# Reading a Binder Interface on an SKP1-like Protein

The target is an SKP1-like protein from Amygdaloideae.

Target sequence: MSSSASKSRVVRLRSANNEIFEVEEAIVALSEPIKNLIDVIGVNHVIPMPDVRSKTLAMVIEWCKYHAASDQGPRNTKELIKEWEEELDQADLVIDLLCTASFLCIKDLQDQMFQRVADLIKVKTLEEICELFHVKNDFSS

Starting binder, the first parent sequence: DKEYEEILEVLSKIILRMVDKPLERSNGKPSEERKERIIDNAEDIYYGLMKIFFPGLSDEEIEKAWEKLEKRIEKKLKR

Every structure and every effect described below is a computer model's estimate of the interface, and none of it has been measured.

## The ends of the helices and the Asp51 corner

Problem: Two helices of the binder face the target. Arg25, near the end of helix 1, lies lightly against the target's Ala16, Pro50, Asp51 and Arg53. Asn41, midway along helix 2, hydrogen-bonds through its side chain to the backbone of the target's Cys99 and to Ser102. Can you tell me whether R25F together with N41D improves or worsens predicted binding to the target?

Solution: It worsens it, and by a large margin in the prediction, so the parent sequence stays unchanged. Phe25 now packs against Ala16, Pro50 and Asp51, but Asp41 keeps only the Ser102 bond, and the binder's Asp44 loses its bonds to Ser102 and Gln110. One likely reason is that Asp41 puts a negative charge where a neutral amide had been bonding, though the pair cannot be separated.

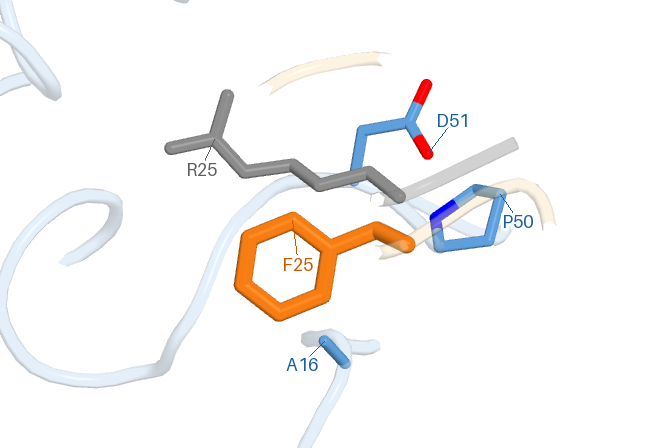
Close-up of R25F, with the old side chain in gray, the new one in orange and the target's Ala16, Pro50 and Asp51 in blue. In every panel, a dashed line is a polar contact in that particular model; the text goes by what most predictions agree on, which may be fewer bonds.

Problem: Val10 sits in the first half of helix 1, packed against the target's Leu126 and Cys130. For the V10L variant, indicate the direction of any change in predicted binding to the target.

Solution: Downward: binding is predicted to deteriorate, and the parent sequence is kept. Leu10 leaves Leu126 and Cys130 and settles on Ile129 and Val135 instead. Both side chains are greasy, so the loss may come from leucine's extra size in a spot that suited valine, but the contacts alone do not settle it.

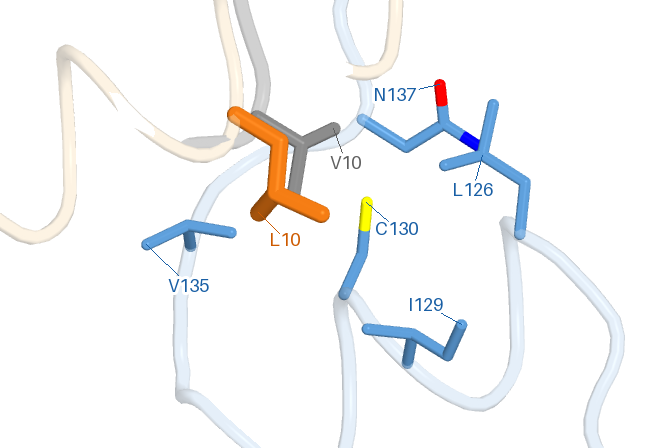
Close-up of V10L beside the target's Leu126, Ile129, Cys130, Val135 and Asn137.

Problem: Arg34, at the start of helix 2, forms a salt bridge with the target's Asp51. Does R34F strengthen the predicted binding of the binder to the target?

Solution: No, binding is predicted to get weaker, and the mutation is dropped. Phe34 still lies against Asp51, but a neutral ring cannot replace the salt bridge, which probably accounts for much of the loss. Elsewhere, Val10 leaves Cys130, Pro22 leaves Asp51, and Asp44 loses its bond to Gln110.

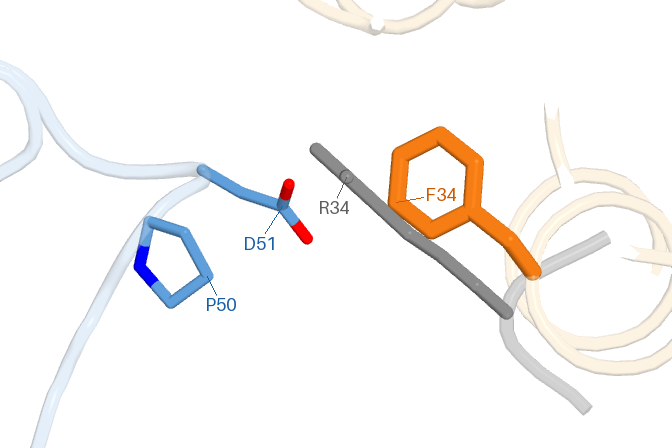
Close-up of R34F beside the target's Pro50 and Asp51.

Problem: Lys13, in the middle of helix 1, packs on the target's Val135, hydrogen-bonds to the backbone of Lys136 and forms a salt bridge with Asp138. Arg25 is again the light neighbor of Asp51. Rate K13W with R25V by predicted binding: helps, hurts, or neutral?

Solution: Hurts, according to the prediction, so neither mutation is carried forward. Trp13 packs on Cys130, Val135 and Phe139, and Val25 packs on Ala16. The mutant gains greasy contact but gives up the charge that paired with Asp138, a plausible cause, although the effect of Val25 cannot be told apart.

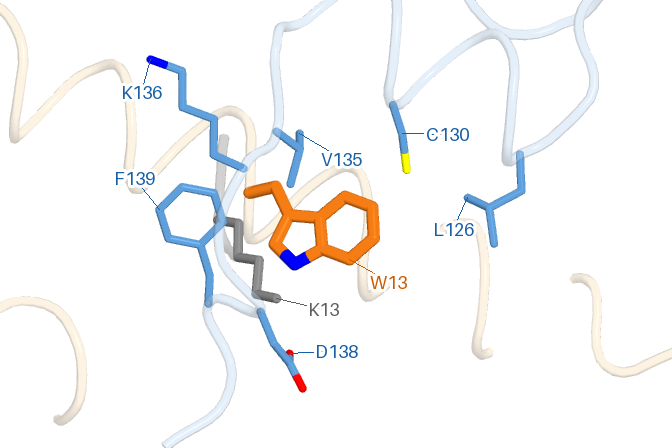
Close-up of K13W beside the target's Leu126, Cys130, Val135, Lys136, Asp138 and Phe139.

## The greasy face of helix 2

Problem: Ile45, in the middle of helix 2, packs on the target's Leu98. Is the I45T variant predicted to be better, worse, or the same as the parent sequence for binding the target?

Solution: Worse, and the predicted drop is large; Ile45 stays. Thr45 still touches Leu98 and even adds Phe114, so the count of neighbors does not explain the result. The likelier reason is that threonine is smaller and more polar, a weaker partner for a greasy surface.

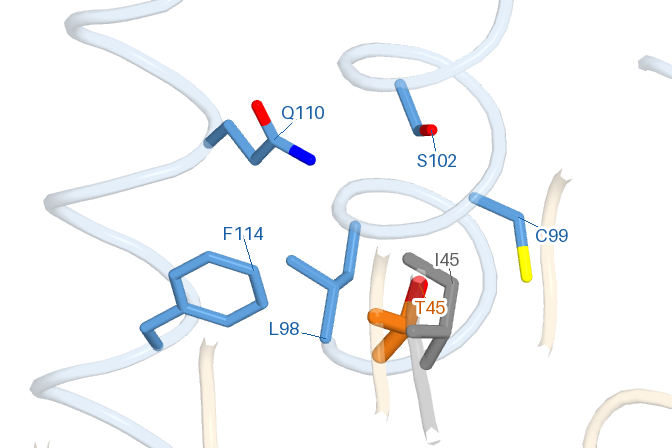
Close-up of I45T beside the target's Leu98, Cys99, Ser102, Gln110 and Phe114.

Problem: Further along helix 2, Leu49 packs on the target's Phe114 and Val117, and Ile52 packs on those two and Ala118. Can you tell me whether L49I with I52M improves or worsens predicted binding?

Solution: It worsens it, again by a large predicted margin, and the parent sequence stands. Ile49 keeps both of its neighbors, while Met52 trades Val117 for Gln115, and the binder's Phe53 loses Ile129. Greasy residues replace greasy residues here, so shape may matter as well as polarity, but these contacts do not fully explain so large a loss.

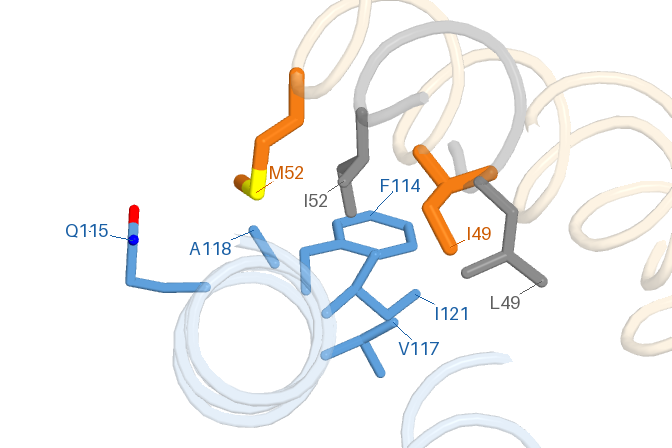
Close-up of L49I and I52M beside the target's Phe114, Gln115, Val117, Ala118 and Ile121.

Problem: Now Ile52 is changed alone, from its place against Phe114, Val117 and Ala118. For the I52G variant, indicate the direction of any change in predicted binding to the target.

Solution: Downward, and steeply: binding is predicted to deteriorate, so Ile52 is retained. Gly52 makes no steady contact with the target. Glycine has no side chain to fill the space, which is probably the main reason.

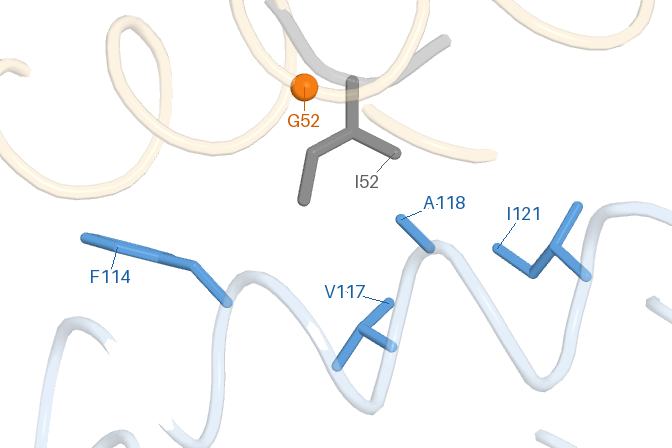
Close-up of I52G beside the target's Phe114, Val117, Ala118 and Ile121.

## The charged and greasy face of helix 1

Problem: Lys13 holds Val135, the backbone of Lys136 and Asp138 on the target. Met18, further along helix 1, packs on the target's Ile95 and Cys99. Does K13R with M18I strengthen the predicted binding?

Solution: No, binding is predicted to stay about the same, and the parent sequence is not replaced. Arg13 repeats all of lysine's contacts, and Ile18 repeats methionine's. Keeping the positive charge at 13 and a greasy side chain at 18 plausibly explains the even result.

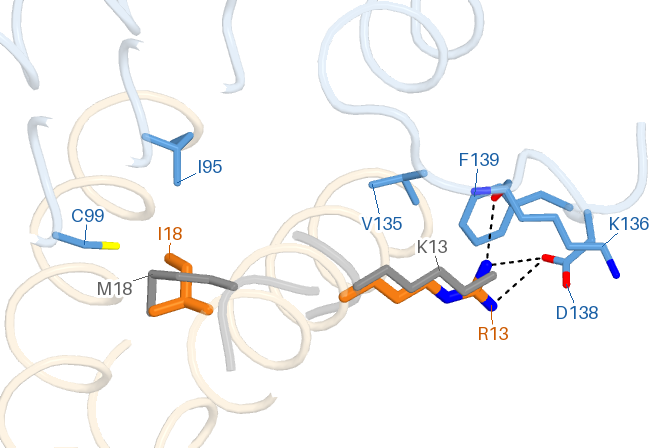
Close-up of K13R and M18I beside the target's Ile95, Cys99, Val135, Lys136, Asp138 and Phe139.

Problem: Lys13 is paired this time with Lys21, near the end of helix 1, which forms a salt bridge with the target's Asp96. Rate K13I with K21Q by predicted binding: helps, hurts, or neutral?

Solution: Hurts, in the prediction, and both lysines remain. Ile13 packs on Val135 and Phe139, Gln21 keeps a hydrogen bond to Asp96, and the whole binder shifts, bringing Arg25 into a salt bridge with Asp96. The mutant has given up two positive charges that faced acidic residues, which likely costs it, though neither mutation can be blamed alone.

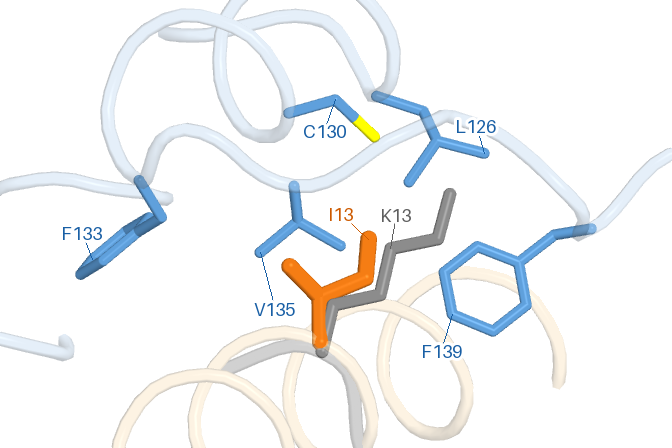
Close-up of K13I beside the target's Leu126, Cys130, Phe133, Val135 and Phe139.

Problem: Glu6, near the start of helix 1, packs on the target's Leu126 and Phe139. Is the E6F variant predicted to be better, worse, or the same as the parent sequence for binding the target?

Solution: Worse, by the prediction, and Glu6 is kept. Phe6 holds both old neighbors and adds Ile129, so its own contacts do not explain the loss. Elsewhere, Val10 leaves Leu126 and Cys130, and Asn41 loses its bond to Ser102; these losses may be part of the answer.

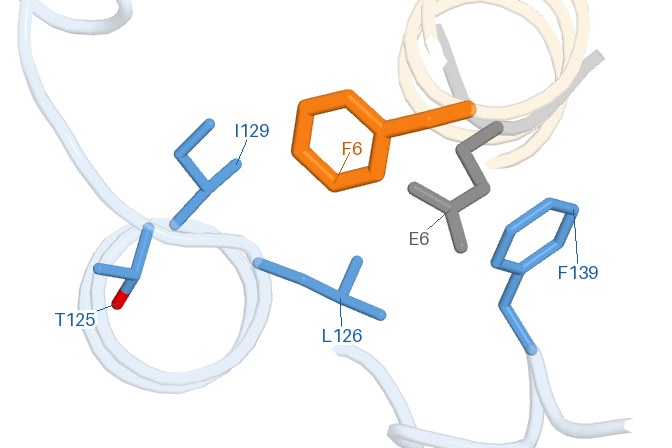
Close-up of E6F beside the target's Thr125, Leu126, Ile129 and Phe139.

Problem: Pro22, near the end of helix 1, packs on the target's Asp51. Can you tell me whether P22K improves or worsens predicted binding?

Solution: It improves it, in the prediction, and P22K becomes part of the parent sequence. Lys22 only grazes Asp51 and Cys99, while Ile45 picks up Cys99. A positive charge close to the acidic Asp51 may help, though such light contacts leave the gain partly unexplained.

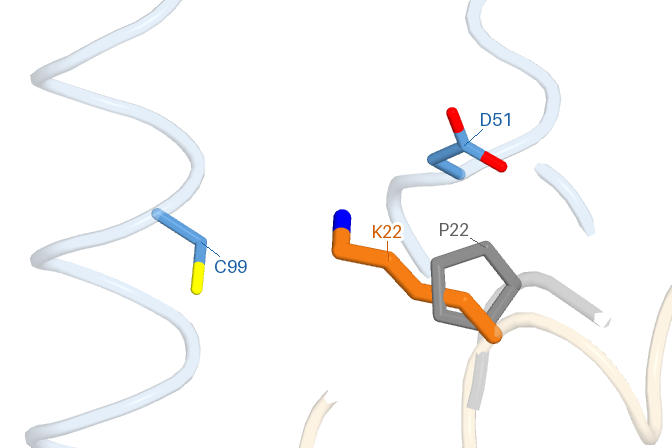
Close-up of P22K beside the target's Asp51 and Cys99.

## Both helices against the target

Problem: On helix 2, Leu49 packs on the target's Phe114 and Val117, and Phe53, near the helix's end, packs on Ile121 and Ile129. For the L49R, F53L variant, indicate the direction of any change in predicted binding.

Solution: Downward, by a large margin: binding is predicted to deteriorate, and the parent sequence, with Lys22, stays. The model does not place this mutant reliably, so there are no new contacts to read. A charged arginine facing a greasy patch is a likely problem, but the part played by Leu53 is unknown.

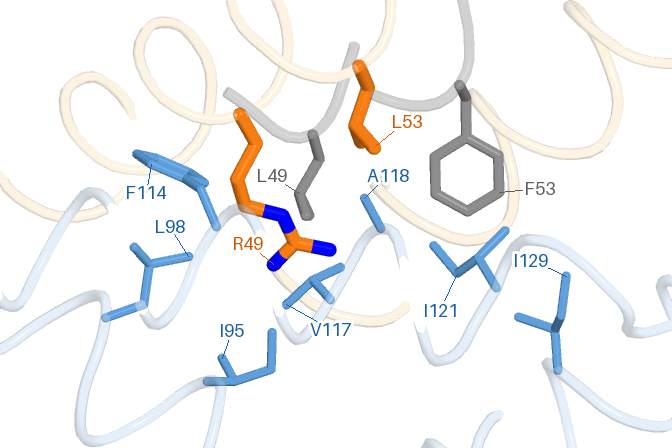
Close-up of L49R and F53L beside the target's Ile95, Leu98, Phe114, Val117, Ala118, Ile121 and Ile129.

Problem: Arg17, in helix 1, forms a salt bridge with the target's Asp92 and packs on His134. Lys22 grazes Asp51 and Cys99. Does R17P with K22I strengthen the predicted binding?

Solution: No, binding is predicted to get much weaker, and both positions keep their residues. Pro17 packs on Val135 and Ile22 on Asp51, while Lys21 forms a salt bridge with Asp92. The mutant loses two positive charges near acidic residues, a probable cost, but the pair does not show which loss matters more.

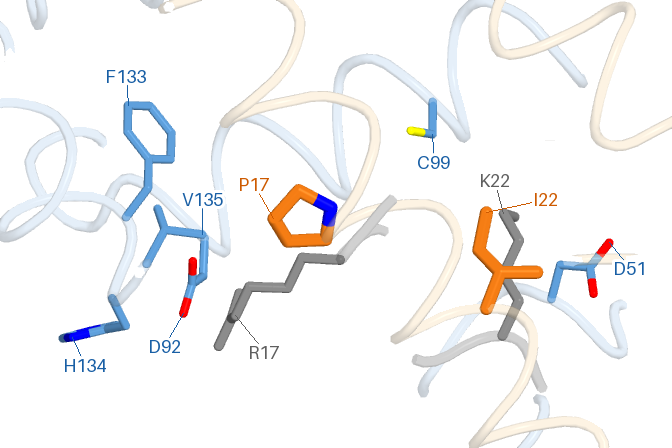
Close-up of R17P and K22I beside the target's Asp51, Asp92, Cys99, Phe133, His134 and Val135.

Problem: Ile14, on helix 1, packs on the target's Phe133, and Ile45, on helix 2, packs on Leu98 and Cys99. Rate I14L with I45Q by predicted binding: helps, hurts, or neutral?

Solution: Hurts, and badly, in the prediction; both isoleucines stay. The model gives no dependable placement, so the new contacts are unknown. Glutamine's polar side chain probably suits the greasy surface near Leu98 poorly, but I14L may contribute too.

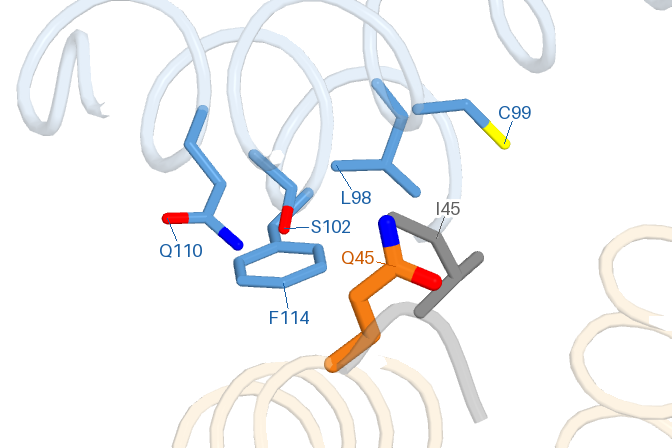
Close-up of I45Q beside the target's Leu98, Cys99, Ser102, Gln110 and Phe114.

Problem: Met18 packs on the target's Ile95 and Cys99, and Ile52 on Phe114, Val117 and Ala118. Is the M18T, I52V variant predicted to be better, worse, or the same as the parent sequence for binding the target?

Solution: Better, in the prediction, so both mutations join P22K in the parent sequence. Thr18 keeps Cys99 but not Ile95, Val52 keeps all three of its neighbors, and Lys22 now packs on Asp51. Val10 loses Leu126 and Cys130, so the contacts do not clearly explain the gain, nor can it be credited to either mutation.

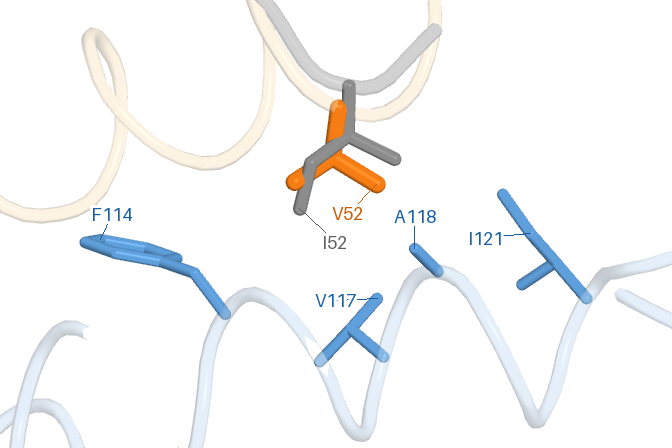
Close-up of I52V beside the target's Phe114, Val117, Ala118 and Ile121.

Problem: Ile45 packs on the target's Leu98 and Cys99. Can you tell me whether I45L improves or worsens predicted binding?

Solution: Neither; it looks neutral in the prediction, and the parent sequence keeps Ile45. Leu45 holds Leu98 and exchanges Cys99 for Phe114. Leucine and isoleucine are equally greasy and similar in size, which fits the even result, even though Lys21 loses its salt bridge with Asp96.

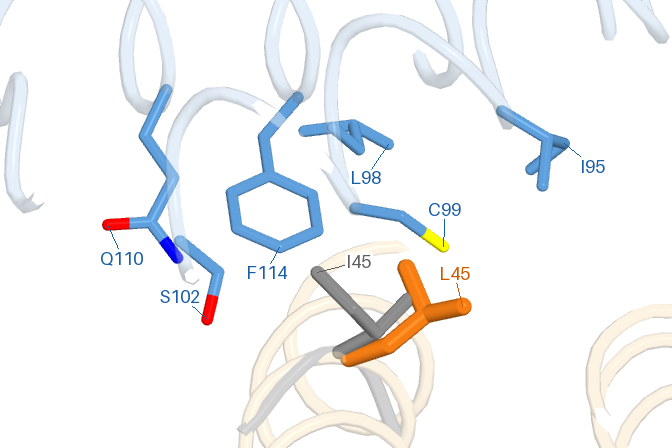
Close-up of I45L beside the target's Ile95, Leu98, Cys99, Ser102, Gln110 and Phe114.

## The final parent sequence

The best design overall carries P22K, M18T and I52V, and is predicted to bind far better than the starting binder.

Final binder: DKEYEEILEVLSKIILRTVDKKLERSNGKPSEERKERIIDNAEDIYYGLMKVFFPGLSDEEIEKAWEKLEKRIEKKLKR

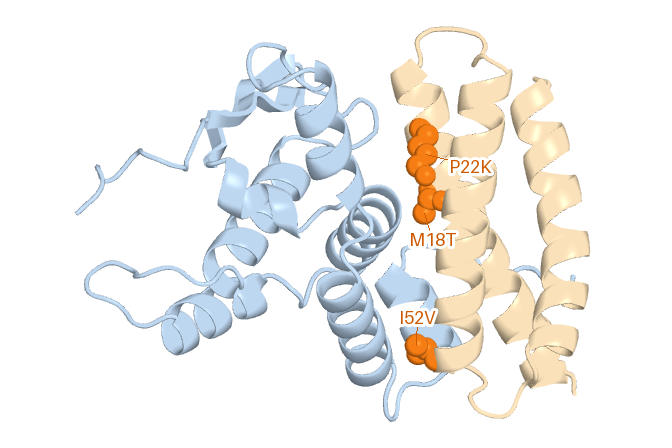
The whole final complex, with the target in pale blue, the binder in pale orange and the side chains that differ from the start as orange spheres.

## What this target wants from a binder

The predictions favor a binder that meets two kinds of surface, one acidic and one greasy.

Along helix 1 and at the start of helix 2, positive side chains answer the target's acids: position 13 faces Asp138, 17 faces Asp92, 21 faces Asp96, and 22 and 34 face Asp51. The clearest support comes from single mutations, since R34F loses and P22K gains. At 13, arginine serves about as well as lysine, while tryptophan and isoleucine appear only in losing pairs. The evidence at 17 and 21 also comes from pairs, so it is weaker.

On helix 2, positions 45, 49, 52 and 53 call for greasy side chains against Leu98, Phe114, Val117, Ala118, Ile121 and Ile129. Position 45 accepts isoleucine or leucine but not threonine. Position 52 needs a side chain, and valine is at least compatible with the best design. Being greasy is not always enough, because L49I with I52M loses heavily. Asn41 and Asp44 add polar bonds around Cys99, Ser102 and Gln110, and are best left alone.

What to avoid, as the predictions have it, is trading a charge partner for greasy bulk, putting polar or charged groups on the greasy face of helix 2, and assuming that more contact means better binding. E6F gains a neighbor and still loses, while M18T with I52V gives one up and gains.